# Reading a nanobody interface on OsmC, swap by swap

The surface this nanobody covers is mostly helical, with a hydrophobic patch of isoleucine, methionine and tyrosine bordered by charged side chains. It belongs to the target, osmotically inducible protein OsmC from Spirochaetota.

Target sequence: MGSKTHIVAHYGVHSGKLVTDSGAAVALGHESGNFAPYELLLGGLSYCLFRTFEDIAQKMQLTYEGVDMHVDGEKREDKIATLEFCKVSLRAKGVVEQEKFKKAFDIATRYCSVYNTISKVATMSWEVQFV

Starting nanobody: DVQLVESGGGLVQPGGSLRLSCAASGFTFSRYVGGWFRQAPGKEREFIGAIFPLPNDIYYEVSEKGRFTISRDNSKNTLYLQMNSLRPEDTAVYYCAAQEGIAGSGGFDYWGQGTLVTVSS

Co-folded model of the target and the binder:
């Protein structure tokens, strides 16, 4: 049986709040500094990718100091503008074994459930720059 | 409880081949990441490679250059390390390791007790 996830969201006029069972909360709404809906979607992707990568990197004995992710999404020009392209651009810090890093991330894209969920509607791509 | 038991070690001449087995109980290897490590006398434990749940997702450390092959037999719940063209510097205790799932737990939590491989003429 697969894992289940539950969230509660509360909305008023121009306002909102997302809460999880663990008590994590995110403020939503039209105010400056709050997430737009697609920012939450791409943010979820980035976090799922990193958590998956982190576990794989440890199993592969890969060391690194940090990773910055830039995730760019482009909607298709249709009546229902679903995501057409999604690109993940990594800036990998403190990496000596660059090919090992690329392999670990490549594997991560195959096991990250959010990445694979989005890939059913969008063309996915990624690249890495070592800094 | 999860248990891993290595077997197949022994004395082999240089240039020879040996297949190590890692029999698992308490879990199904097909859903786990499997790994092989070795430790030569007086040296730190060395990573050999890992096999992931999806087909053909296998990573090898570059230094082995195709001499070693990792595989899994789900019907026997067993992980294998095929070692070819063995050299005296391959002499070590070989360990298998396993970890449930990809996310959330870090490195390998389960380890076998090891099997000794001695390569000498």
């Amino acid at each position: 049986m697969g894992s289940k996830t539950h969230i509660v969201a509360h909305y008023g006029v121009h306002s909102g709040k997302l809460v999880t069972d663990s008590g994590a909360a995110v403020a939503l709404g039209h105010e400056s500094g709050n997430f737009a809906p697609y920012e939450l979607l791409l943010g979820g992707l980035s976090y799922c990718l990193f958590r998956t990568f982190e576990d794989i990197a440890q199993k592969m004995q890969l060391t690194y100091e940090g990773v910055d992710m830039h995730v760019d999404g482009e909607k298709r020009e249709d009546k229902i503008a679903t995501l057409e392209f999604c690109k993940v651009s990594l800036r990998a810090k403190g990496v000596v074994e660059q090919e090992k890093f690329k392999k670990a991330f490549d594997i991560a894209t195959r096991y990250c459930s959010v990445y694979n969920t989005i890939s059913k509607v969008a063309t996915m791509s990624w690249e890495v720059q070592f800094v | 409880d999860v248990q891993l038991v290595e077997s197949g070690g022994g004395l082999v001449q240089p240039g020879g081949s040996l297949r190590l087995s890692c029999a698992a109980s308490g879990f199904t290897f097909s859903r786990y990441v499997g790994g092989w490590f070795r430790q030569a006398p007086g040296k730190e434990r060395e990573f050999i490679g890992a096999i992931f749940p999806l087909p053909n997702d296998i990573y090898y450390e570059v230094s082995e250059k195709g001499r070693f092959t990792i595989s899994r037999d789900n019907s026997k719940n067993t992980l294998y390390l095929q070692m070819n063209s063995l050299r005296p510097e391959d002499t070590a205790v070989y360990y298998c390791a396993a970890q449930e799932g990809i996310a959330g737990s870090g490195g390998f939590d389960y380890w076998g007790q090891g099997t000794l491989v001695t390569v000498s003429s």

All structures and outcomes here come from computation and have not been verified by measurement. Residues are numbered sequentially along each chain, not by an antibody scheme. Each trial makes one or two swaps in the template, the best binder design so far, whose three binding loops are called CDR1, CDR2 and CDR3.

## Trial 1

Q: F52, in the binder's CDR2, rests against target I56, M60, I107 and Y111. What does F52L do?

A: It is predicted to be strongly deleterious, and the binder can no longer be placed reliably. Leucine is hydrophobic too, but probably cannot fill this patch as a flat ring does.

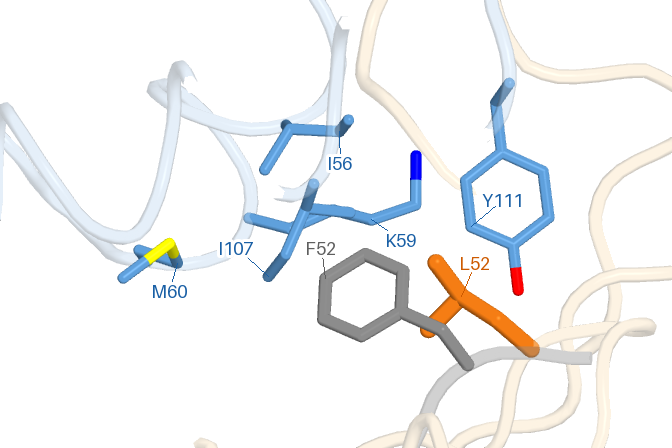
F52L, with the old side chain in gray, the new one in orange, and target I56, K59, M60, I107 and Y111 in blue. Only one of the repeated predictions is pictured each time, with dashes for its possible hydrogen bonds; some don't hold up in repeat predictions, and the text doesn't count them.

## Trial 2

Q: In CDR2, L54 lies against target R110 and Y111, with a backbone hydrogen bond to the latter, while I58 grazes target K103. How do L54Y and I58D fare together?

A: The pair is expected to hurt, and no dependable binding arrangement emerges. Either tyrosine's bulk or aspartate's charge could be responsible.

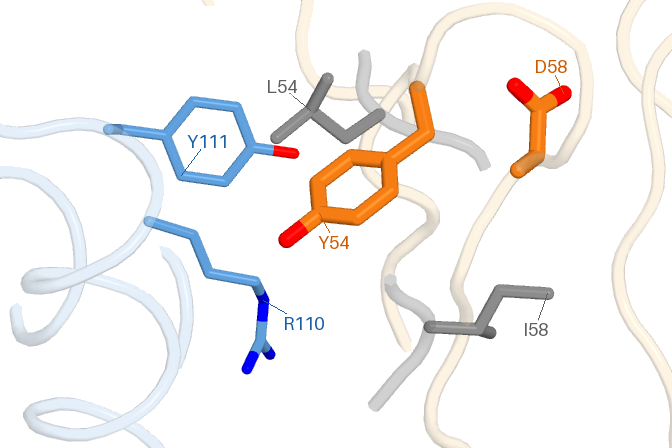
L54Y and I58D, overlaid on the template's pose, with target R110 and Y111.

## Trial 3

Q: I102, in CDR3, contacts target I56 and Y111. What follows from I102T?

A: The swap is predicted to be neutral, so the template stays. The smaller, more polar threonine keeps target Y111 but loses target I56, suggesting that the second contact adds little from this position.

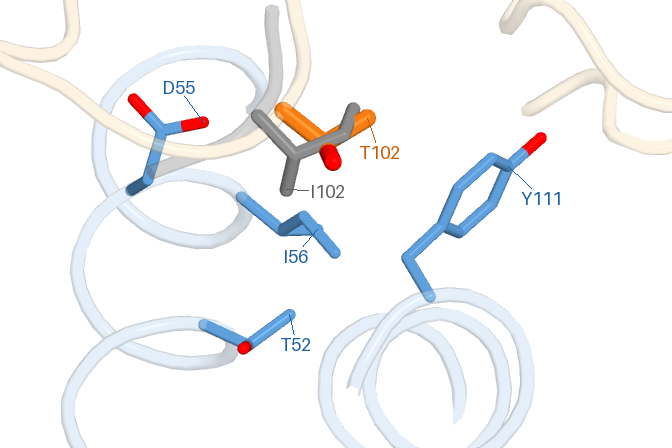
I102T beside target T52, D55, I56 and Y111.

## Trial 4

Q: Binder F52 spans target I56, M60, I107 and Y111. What happens with F52M?

A: The modelled interaction gets much weaker, and the binder's position becomes uncertain. As with leucine, hydrophobicity alone seems insufficient without the ring's shape.

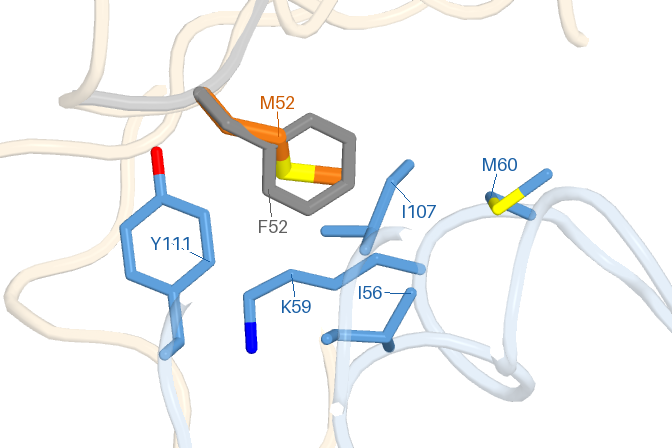
F52M among target I56, K59, M60, I107 and Y111.

## Trial 5

Q: A103 and S105, in CDR3, both brush target D55. What is the effect of A103M with S105R?

A: The calculation has no real preference, and neither swap is kept. Methionine reaches target R51 and T52, while arginine finds no lasting partner. Added contact need not improve a design.

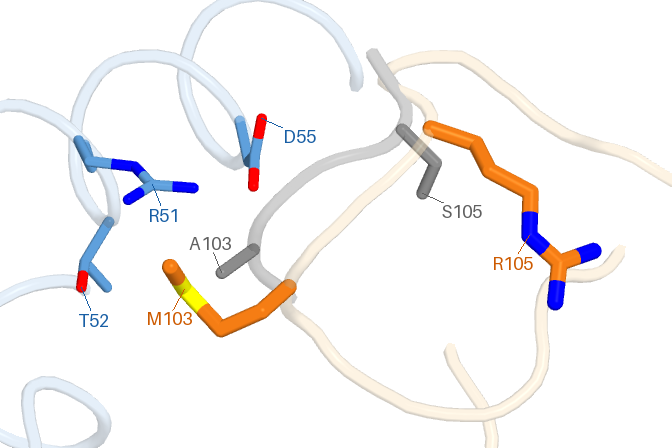
A103M and S105R near target R51, T52 and D55.

## Trial 6

Q: In CDR3, G106 skims target D55, Q58 and K59, and F108 leans on that same lysine. What do G106L and F108L do?

A: Together they are predicted to be neutral and are set aside. Neither leucine holds a steady contact, but binder G101 gains a backbone hydrogen bond to target K59, which may compensate.

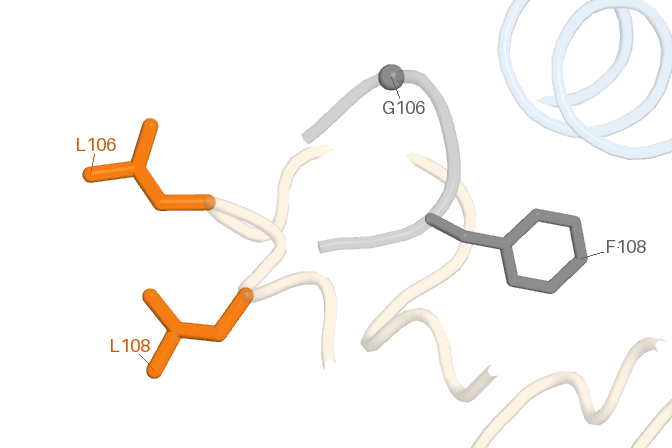
G106L and F108L, with the old binder overlaid on the new pose and no target residue near enough to draw.

## Trial 7

Q: Binder S105 only just reaches target D55. How does S105T compare?

A: The modelled interaction is essentially unchanged, and serine stays. Threonine lightly touches target D55 and Q58, and binder I102 adds contacts with target T52 and D55, apparently to little effect.

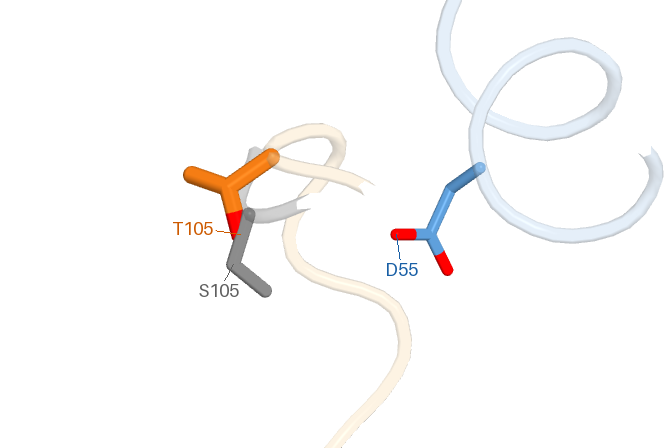
S105T next to target D55.

## Trial 8

Q: Q99, at the start of CDR3, sits against target K59. What comes of Q99N, which shortens the side chain by one carbon?

A: It is predicted to be beneficial and enters the template. Asparagine still lies against target K59, so the contacts alone do not explain the gain. The shorter amide may let the loop settle more comfortably.

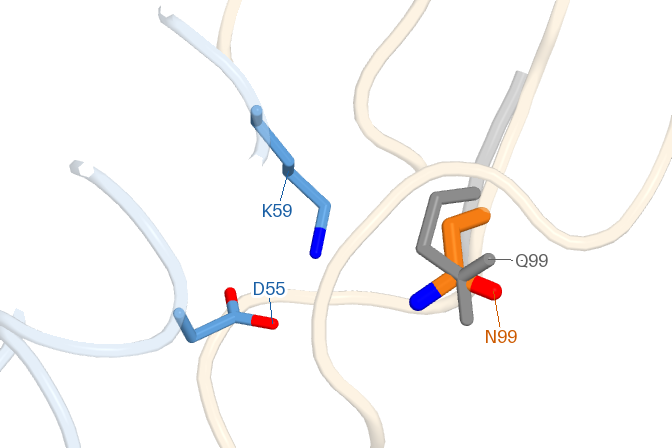
Q99N with target D55 and K59.

## Trial 9

Q: In this template, binder G106 makes a backbone hydrogen bond to target D55. What does G106R change?

A: It is predicted to be neutral and is not carried forward. The bond disappears, and arginine merely grazes target Q58, forming no salt bridge. That backbone bond appears dispensable.

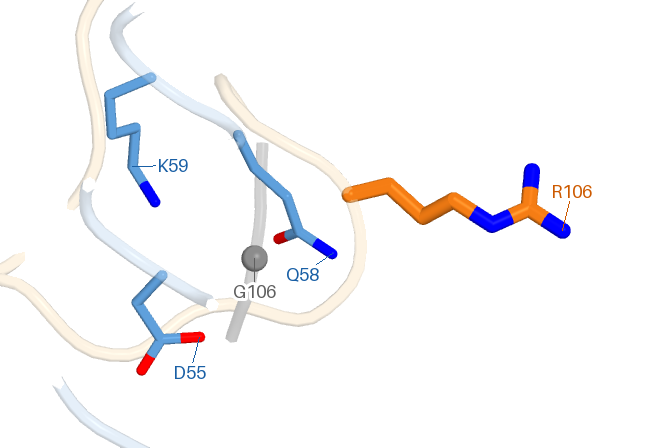
G106R near target D55, Q58 and K59.

## Trial 10

Q: In CDR3, G101 lightly touches target K59, and S105 skims target D55 and K59. How do G101E and S105D fare?

A: They are predicted to destabilize the complex greatly. Binder E101 makes a backbone hydrogen bond to target K59 and binder D105 stays near target D55, but framework F37 loses contact with target Q61. Repulsion from the target's aspartate or the loss of glycine's flexibility could be shifting the binder.

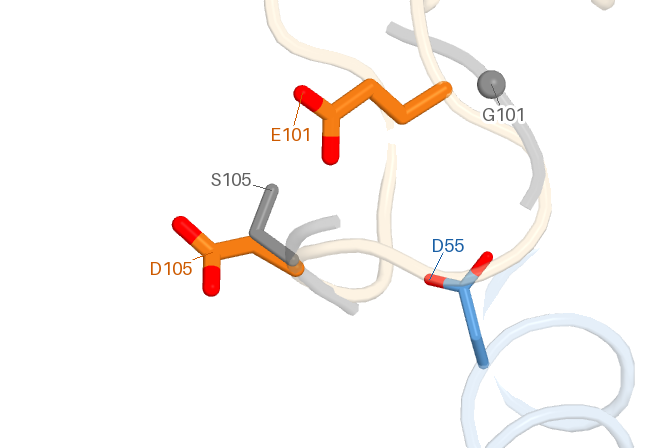
G101E and S105D with target D55.

## Trial 11

Q: Y59, in CDR2, lies along target M60, K100 and K103, while I102, in CDR3, meets target I56 and Y111. What happens with Y59R and I102L?

A: The pair is strongly disfavored by the calculation, which yields no trustworthy placement. Putting a positive charge beside two target lysines is a plausible cause, although leucine's different branching may also matter.

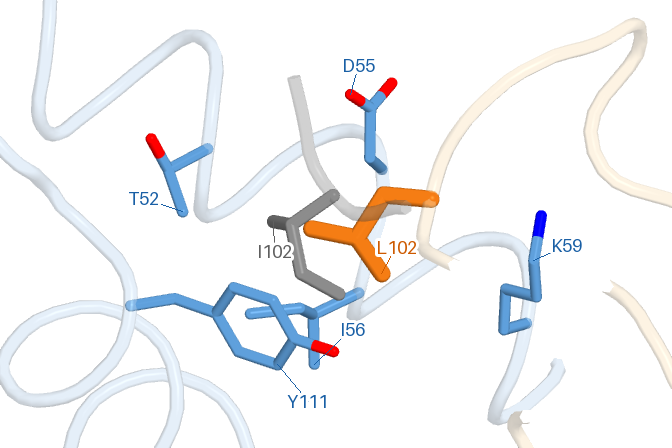
I102L among target T52, D55, I56, K59 and Y111.

## Trial 12

Q: V33, in CDR1, presses against target K59. What does V33Q do?

A: It is expected to hurt. Glutamine keeps the contact and even adds a hydrogen bond to that lysine. The bond may not repay the cost of confining a longer, polar side chain and stripping away its water.

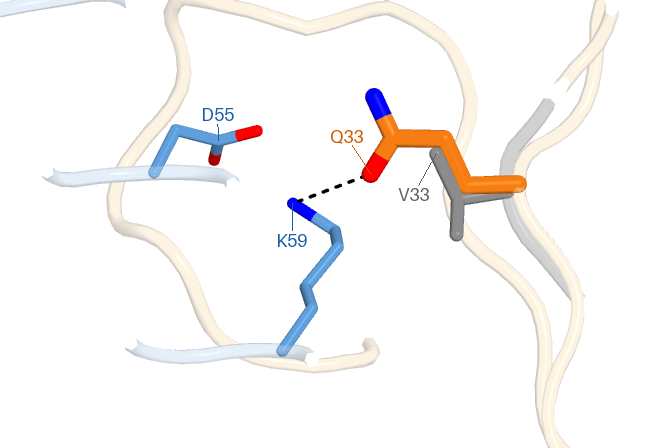
V33Q beside target D55 and K59.

## Trial 13

Q: Binder G106 bonds through its backbone to target D55, and binder F108 rests on target K59. What results from G106E with F108M?

A: The modelled interaction gets weaker. Methionine still contacts target K59, while glutamate loses the bond and only brushes target Q58. G106R lost that bond harmlessly, so the negative charge near target D55 is a likelier cause, though methionine cannot be excluded.

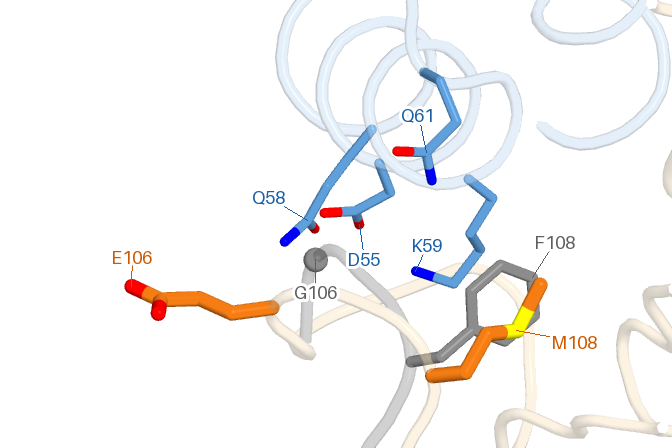
G106E and F108M with target D55, Q58, K59 and Q61.

## Trial 14

Q: P53, in CDR2, touches target Y111, and binder G106 has its backbone bond to target D55. How do P53W and G106Q compare with the template?

A: They are predicted to stabilize the complex, and both are kept. Tryptophan lies against target Y111 and adds a backbone hydrogen bond to it. Glutamine only skims target Q58, while binder I102 gains contact with target D55. Replacing proline frees a backbone NH and here supplies a broad ring, which may explain the gain, but neither swap is tested alone.

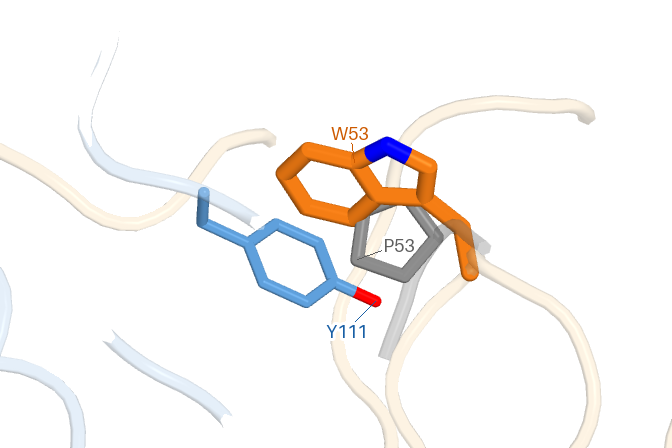
P53W next to target Y111.

## Trial 15

Q: Binder Y59 now contacts target M60 and K100, and binder F108 still leans on target K59. What do Y59W and F108Y do?

A: The pair is favored by the calculation and joins the template. Tryptophan covers target M60, E99, K100 and K103. Tyrosine stays against target K59 and hydrogen bonds to its backbone. Binder N56 also gains a backbone bond to target K103 and binder D57 meets target I107, while binder I102 leaves target D55. The larger ring and the added hydroxyl may both contribute.

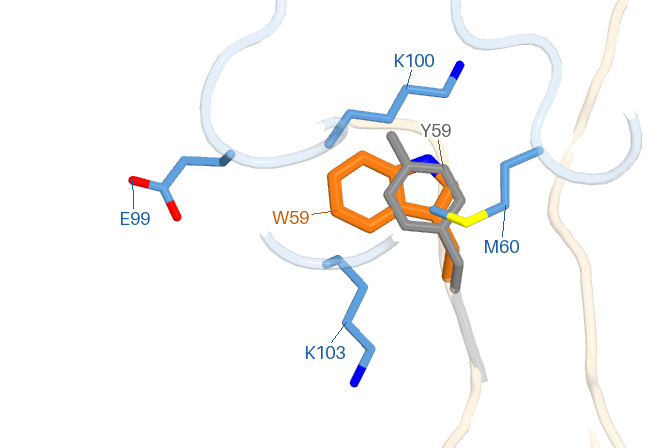
Y59W with target M60, E99, K100 and K103.

## Trial 16

Q: Binder F52 nestles among target I56, K59, M60, I107 and Y111. Its CDR2 neighbour D57 touches target I107 and Y111, hydrogen bonds to that tyrosine and forms a salt bridge with target R110. What follows from F52Y with D57I?

A: They are predicted to be highly deleterious, leaving no reliable bound arrangement. Tyrosine may push a hydroxyl into a hydrophobic site, and isoleucine cannot make aspartate's polar bonds. Either could account for the loss.

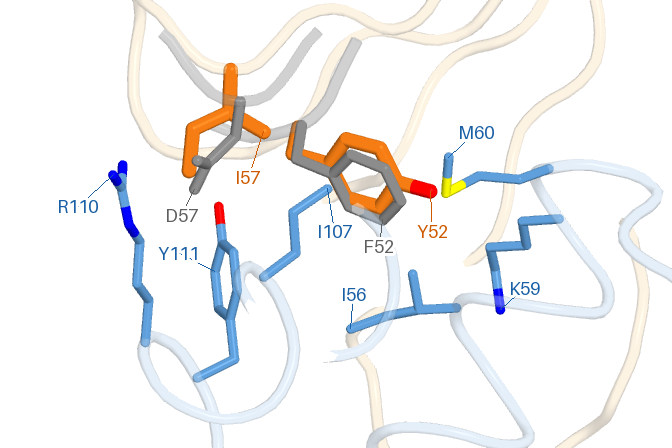
F52Y and D57I with target I56, K59, M60, I107, R110 and Y111.

## Trial 17

Q: Binder Y108 lies on target K59 and bonds to its backbone. What is the effect of Y108Q?

A: It is predicted to destabilize the complex. Glutamine finds no steady partner, and binder N56 and G107 lose their backbone bonds to target K103 and K59. New backbone bonds from binder G101 and A103 to target K59 and D55 do not make up the difference, nor does binder I102 reaching target T52. Since losing phenylalanine here is tolerated in trial 6, albeit in another context, the hydroxyl's bond may be what is missed.

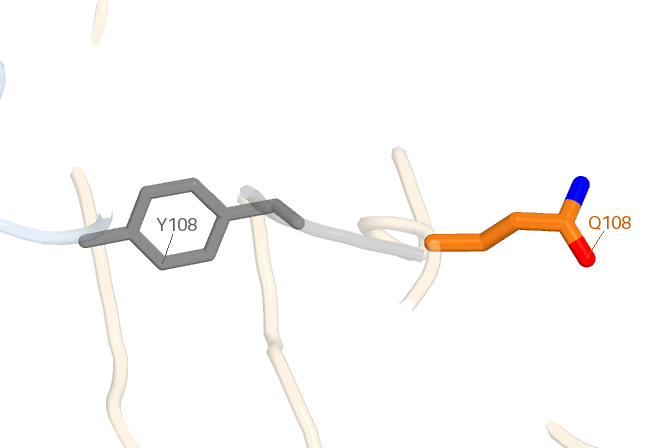
Y108Q, with the old binder overlaid on the new pose and no target residue near enough to draw.

## Trial 18

Q: Binder L54 contacts target R110 and Y111, and binder W59 covers target M60, E99, K100 and K103. How do L54V and W59F fare?

A: They are expected to hurt, so the template stands. Valine keeps the contact and backbone bond with target Y111 but misses target R110. Phenylalanine loses target E99, and binder N56 loses its bond to target K103. One or both smaller side chains probably lack the necessary reach.

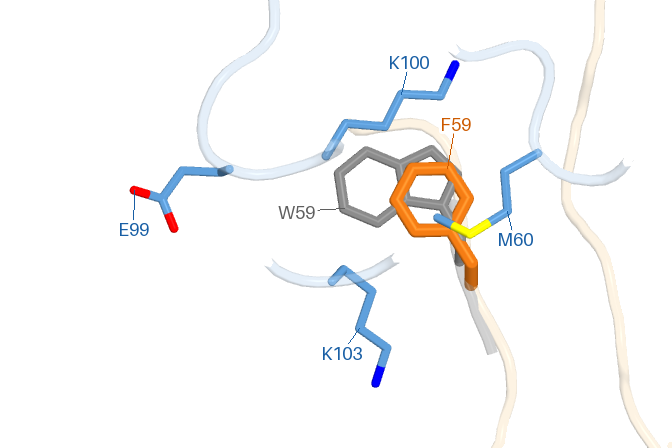
W59F with target M60, E99, K100 and K103.

## The overall best design

The template from trial 15 is the best of the series. It carries P53W, Y59W, Q99N, G106Q and F108Y, has a confidently modelled interface, and is strongly favored over the start by the calculation.

Final sequence: DVQLVESGGGLVQPGGSLRLSCAASGFTFSRYVGGWFRQAPGKEREFIGAIFWLPNDIWYEVSEKGRFTISRDNSKNTLYLQMNSLRPEDTAVYYCAANEGIAGSQGYDYWGQGTLVTVSS

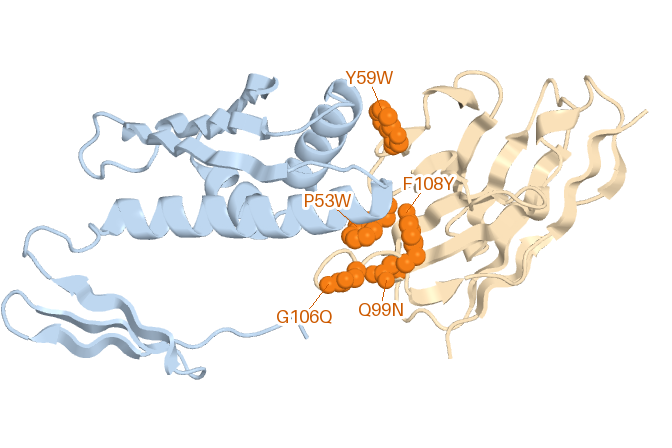
The whole final complex, with the target in pale blue, the binder in pale orange and the side chains that differ from the start as orange spheres.

## What this target wants from a binder

The predictions favor a CDR2 that covers target I56, M60, I107 and Y111, with phenylalanine at binder position 52. Around it they favor tryptophans at 53 and 59, leucine at 54, and an aspartate at 57 to pair with target R110, although these preferences rest on paired swaps.

Target K59 is the second focus. Here the calculation prefers a compact valine at binder position 33, a short amide at 99 and a tyrosine at 108 that can reach the target's backbone. Framework F37 and F47 of the binder add contacts around target Q61, but are never varied.

Binder positions 102, 103, 105 and 106 tolerate some change. The predictions argue against replacing binder F52, even with another hydrophobic residue, and more tentatively against adding acidic CDR3 residues near target D55 or a positive charge beside target K100 and K103.